User: The target is a Methylobacterium DUF6894 family protein: MPRYFFHFRDDHGSLGHVDTVLPDSGAARLAAIKMMGKVLSGEAEKMTLSEMWHLEVVDGAEAPVFALQIHSTSTGRNRRLAN
The starting antibody Fv is: VH: QVQLVQSGAEVKKPGSSVKVSCKASGGTLYLHTVGWVRQAPGQGLEWVGSVAPLLEKSNYARKFQGRVTITADKSSNIAYMELTSLRFEDTAVYYCARSPPPRYRGGVRRASDGMDVWGQGTTVTVSS VL: QSALTQPPSASGSPGQSVTISCTGTYNNIGGGNSVSWYQQHAGKVPKLMIFEDNARPSGVPDRFSGSKSGNTASLTVSGLQAEDEADYYCSSFDDSTLAPVFGGGTKLTVL
How does it sit?

Advisor: H: and L: mark the binder's heavy and light chains, each numbered sequentially; unprefixed residues are the target's. H:L31 and H:T33 pair backbones with strand residue H17. H:L54 and H:L55 lie between that strand and the helix bearing M35 and K38. CDR-H3 reaches across to F5, H7 and E62, while the light chain touches R3 and V21. All structures here are computed, so every binding effect is a prediction rather than a measurement.

User: H:T28 grazes E43. True or false: H:T28->R weakens predicted binding.

Advisor: False, it strengthens it. Arginine forms a salt bridge with E43 and hydrogen-bonds to the T48 backbone, so length and positive charge probably both help. This becomes the working design.

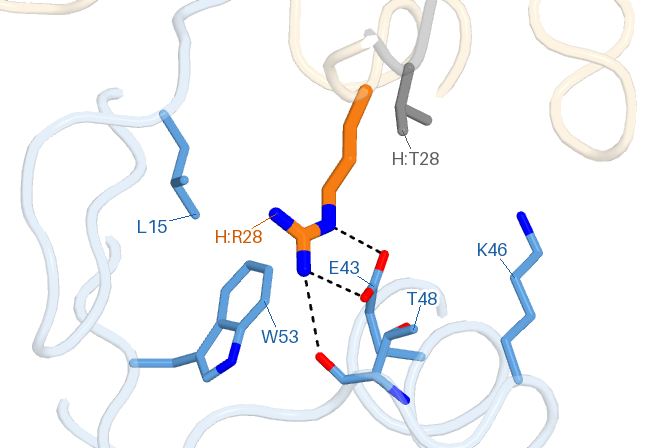
H:T28->R near E43 and T48, with the old side chain gray, the new one orange and target residues blue. Here and below, any dashes link polar atoms that lie close in one sampled model; the text follows the consensus of the predictions, so the two can differ.

User: H:S99 hydrogen-bonds to H17, and H:Y104 to R9 and E56. Is H:S99->I + H:Y104->R likely to strengthen binding?

Advisor: No, it probably weakens it. Neither newcomer keeps a steady contact, and nearby prolines lose their hold on S14 and H17. Either missing hydroxyl could matter.

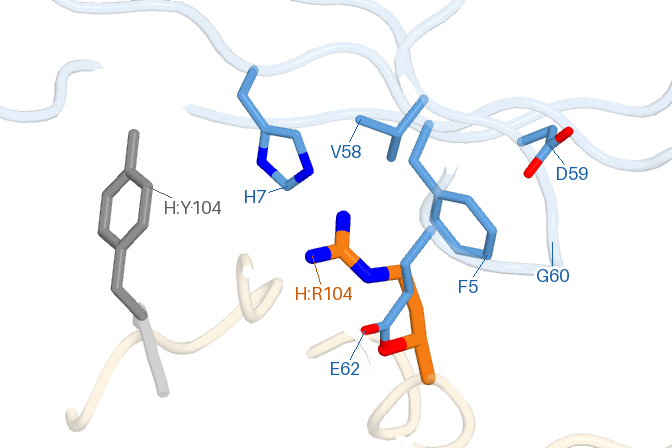
H:Y104->R near H7 and E62, with the old binder overlaid on the new pose.

User: H:H32 touches G16 and bonds to the L15 backbone; H:A111 touches F5 and bonds to E62. Weaker or stronger with H:H32->F + H:A111->P?

Advisor: Neither, by prediction. Both hydrogen bonds go, but phenylalanine rests against G16 and H17, and proline against F5 and E62. Packing may compensate. The working design stays.

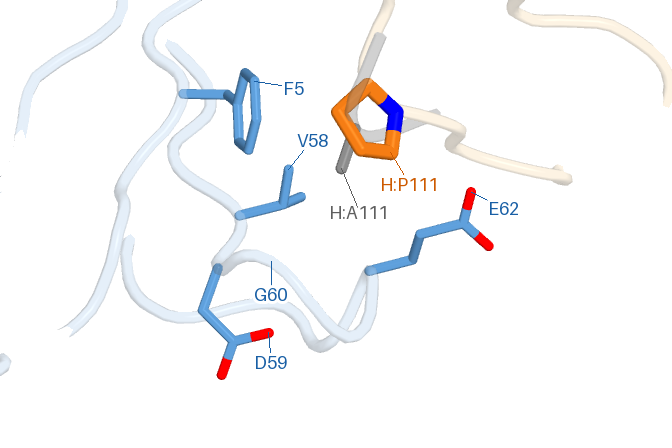
H:A111->P near F5 and E62.

User: H:K57 brushes T20, V21 and L22; H:P102 contacts H7, S14 and G16. Any benefit from H:K57->L + H:P102->Y?

Advisor: None, the pair is a predicted liability. Leucine only grazes T20. Tyrosine keeps H7 and a backbone bond to S14 but packs less widely. Proline may fit better, though either replacement could be responsible.

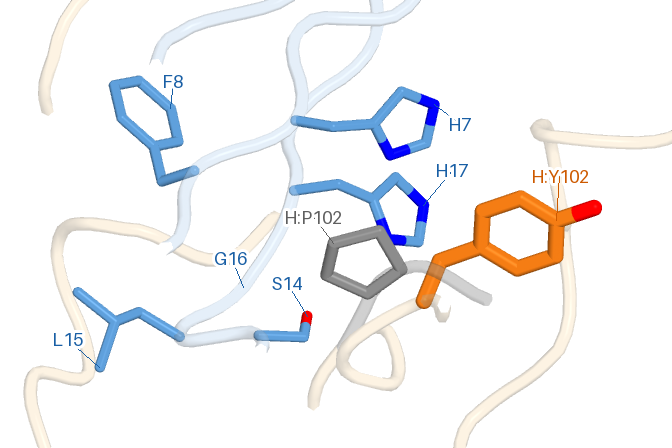
H:P102->Y near H7, S14 and G16.

User: H:L31 nestles against F8, L15 and W53 and pairs backbones with H17. Would H:L31->P bind any differently?

Advisor: Yes, more weakly in the model. The backbone pairing survives, but proline packs only against G16, and the H:R28 salt bridge disappears. Leucine's reach into the hydrophobic patch seems important.

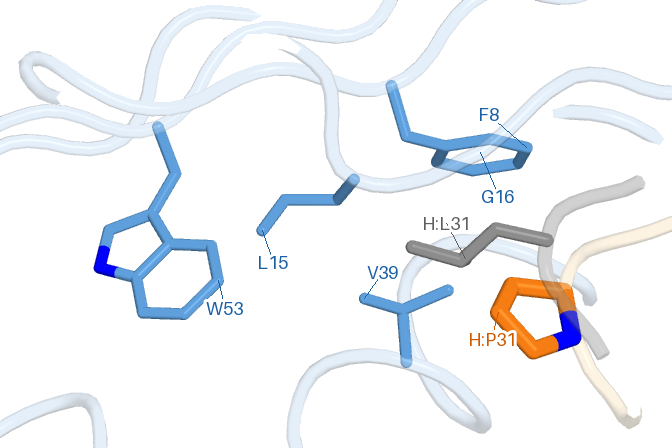
H:L31->P near F8, L15 and W53.

User: H:Y30 hydrogen-bonds to E43, and H:K57 lightly touches T20 through L22. Imagine H:Y30->H + H:K57->Y in the working design. How would affinity compare?

Advisor: Predicted affinity is far lower. Histidine, perhaps too short, loses E43, while the new tyrosine merely skims T20. CDR-H3 also loses contacts with S14 and G16. The two replacements' effects cannot be separated.

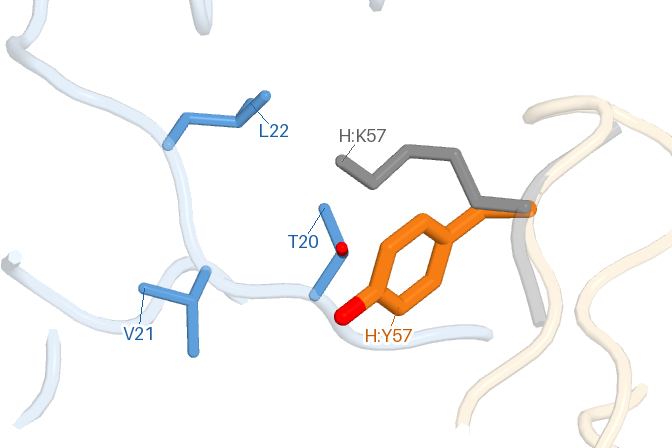
H:K57->Y near T20, V21 and L22.

User: H:A52 rests on V18, and L:F93 on R3. True or false: H:A52->T + L:F93->Y weakens predicted binding.

Advisor: False, it strengthens it, and both are carried forward. Threonine stays on V18, while tyrosine has no steady contact. The pose shifts: H:T33 loses its bonds to H17 and D19, and H:R109 gains E62. These contacts don't clearly explain the gain.

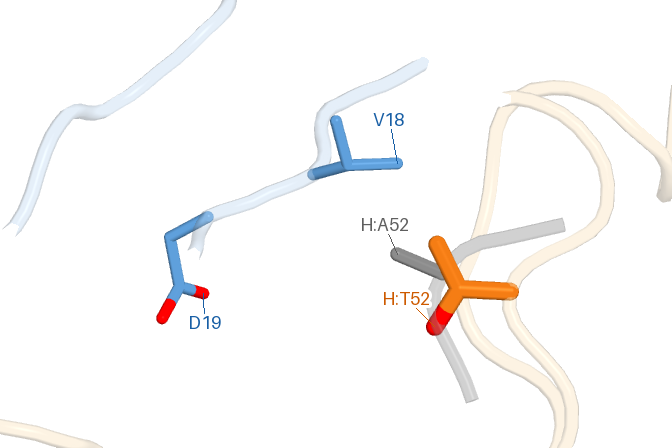
H:A52->T near V18 and D19.

User: H:L54 lies against F8, M35 and K38, and H:P101 against H17. Is H:L54->D + H:P101->F likely to strengthen binding?

Advisor: No, it probably weakens it greatly. The model finds no reliable arrangement, so new contacts are unknown. Burying a charge among nonpolar side chains is plausibly costly, but phenylalanine may also contribute.

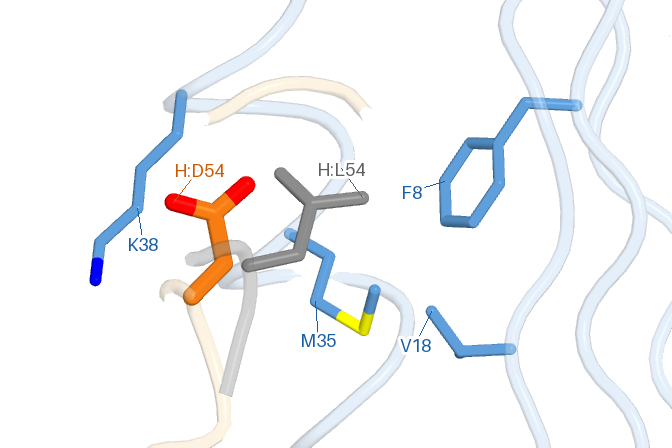
H:L54->D near F8, M35 and K38.

User: H:L54 fills that same pocket, and H:R103 grazes E62. Weaker or stronger with H:L54->G + H:R103->Y?

Advisor: Much weaker, by prediction. Glycine scarcely reaches M35 and K38, tyrosine finds no lasting partner, and contacts with E43 are lost. An emptied pocket is a likely cause, though this step doesn't isolate it.

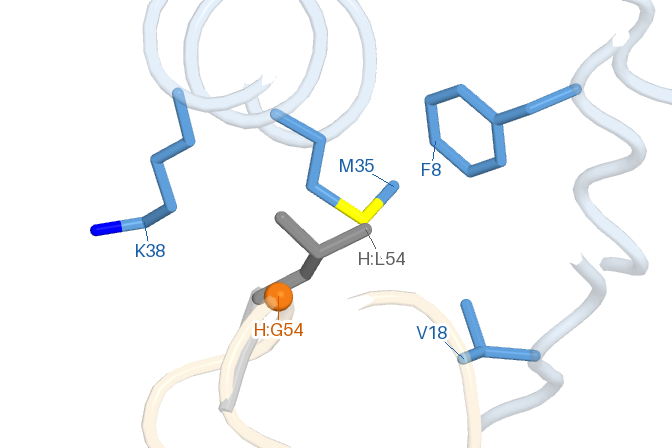
H:L54->G near F8, M35 and K38.

User: Any benefit from H:L54->V + H:G107->L, changing that pocket leucine and a glycine that brushes G60 and A61?

Advisor: No predicted benefit or harm, so the working design stays. Valine packs against V18 and M35 and keeps the backbone bond to K38; the new leucine makes no steady contact. A smaller hydrophobic side chain apparently suffices.

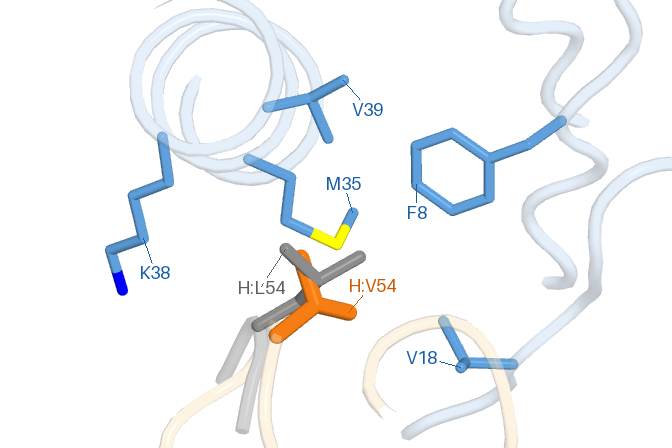
H:L54->V near V18, M35 and K38.

User: H:R28 forms a salt bridge with E43 and touches W53; H:R109 forms one with E62 and touches F5 and G60. Would H:R28->T + H:R109->P bind any differently?

Advisor: Yes, more weakly in the model. Threonine loses contact, and proline settles on H7, E56 and V58. That packing apparently cannot replace the salt bridges.

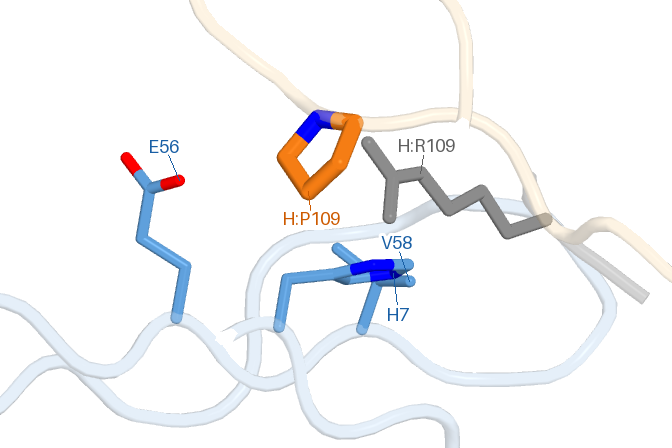
H:R109->P near H7, E56 and V58, with the old binder overlaid on the new pose.

User: H:P101 leans on H17. Imagine changing only H:P101->Y. How would affinity compare?

Advisor: Predicted affinity is lower. Tyrosine spreads over S14, L15 and G16, but H:S99 loses its H17 bond, and H:R28 and H:L31 leave W53. A bulky ring may disturb the loop's fit, consistent with the earlier phenylalanine variant.

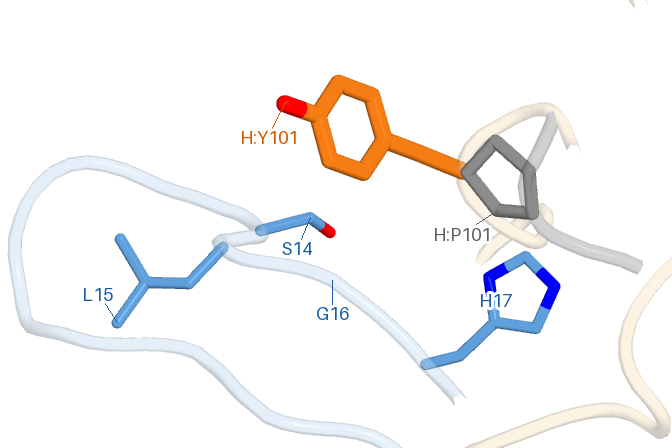
H:P101->Y near S14, L15 and G16.

User: H:S99 bonds to H17 through its backbone, and H:V108 skims G60. True or false: H:S99->E + H:V108->L weakens predicted binding.

Advisor: True. Glutamate hardly touches H17, H:P100 also loses its bond there, and leucine only grazes G60 and E62. As with isoleucine earlier, H:99 may lack room, though neither was tried alone.

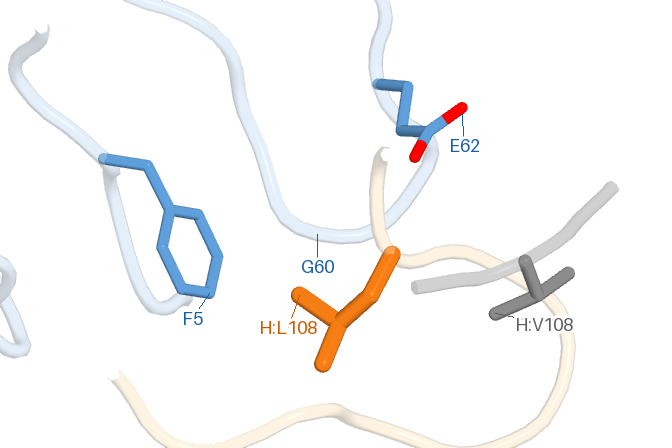
H:V108->L near G60 and E62, with the old binder overlaid on the new pose.

User: H:L54 contacts F8, M35 and K38, while H:S112 has no steady partner. Is H:L54->I + H:S112->N likely to strengthen binding?

Advisor: Yes, likely, and both enter the working design. Isoleucine trades F8 for V18 while keeping M35 and K38, and H:L55 also gains V18. Its branching may suit the pocket, but asparagine, despite making no steady contact, could help indirectly.

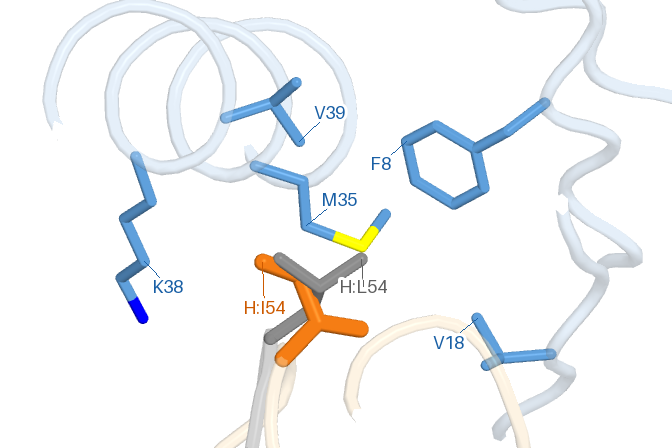
H:L54->I near V18, M35 and K38.

User: H:R28 engages E43, T48 and W53. Weaker or stronger with H:R28->T alone?

Advisor: Weaker, by prediction, so arginine stays. Threonine only brushes L15, while H:Y30 loses its E43 bond and H:L31 leaves W53. Arginine seems to steady its neighbors too.

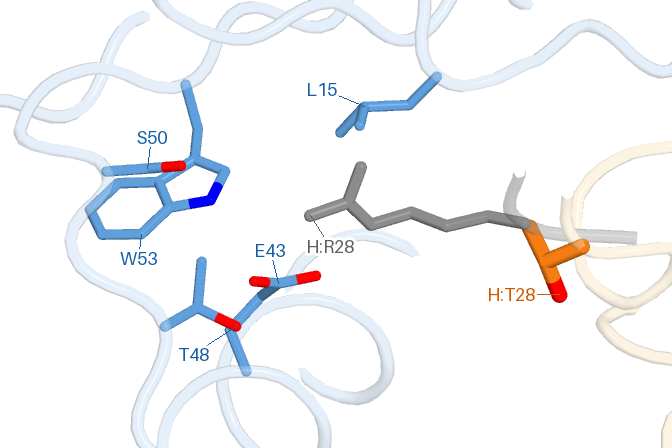
H:R28->T near L15, E43 and W53.

User: Which design comes out best?

Advisor: The one with H:T28->R + H:A52->T + H:L54->I + H:S112->N + L:F93->Y, predicted to bind far better than the start, with a confidently modeled interface: VH: QVQLVQSGAEVKKPGSSVKVSCKASGGRLYLHTVGWVRQAPGQGLEWVGSVTPILEKSNYARKFQGRVTITADKSSNIAYMELTSLRFEDTAVYYCARSPPPRYRGGVRRANDGMDVWGQGTTVTVSS VL: QSALTQPPSASGSPGQSVTISCTGTYNNIGGGNSVSWYQQHAGKVPKLMIFEDNARPSGVPDRFSGSKSGNTASLTVSGLQAEDEADYYCSSYDDSTLAPVFGGGTKLTVL

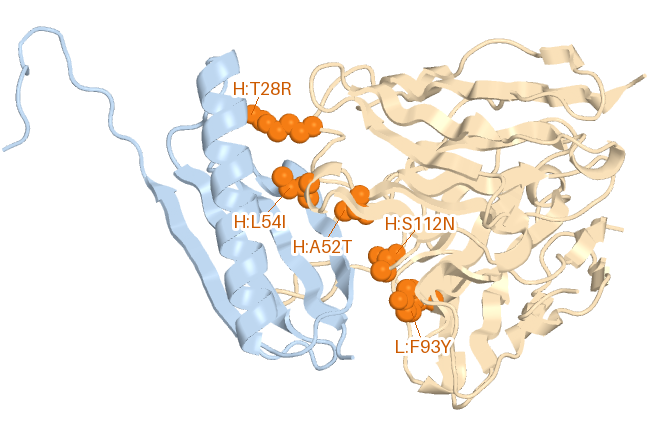
The final complex, with the target pale blue, the binder pale orange and changed side chains as orange spheres.

User: What does this target want from a binder?

Advisor: Single replacements give the clearest evidence. The predictions favor arginine at H:28 for E43, leucine at H:31 for F8, L15 and W53, and proline over tyrosine at H:101.

Paired replacements suggest a branched hydrophobic residue at H:54 against V18 and M35, tyrosine at H:30 for E43, and small serine and proline at H:99 and H:102 beside H17. Salt bridges from H:E56 to K38, H:R109 to E62 and H:D113 to R3 also carry the modeled interface, though none was probed alone.

The predictions disfavor shortening H:28 or H:31 and, less certainly, putting aspartate or glycine at H:54 or crowding CDR-H3 where it meets the H17 strand.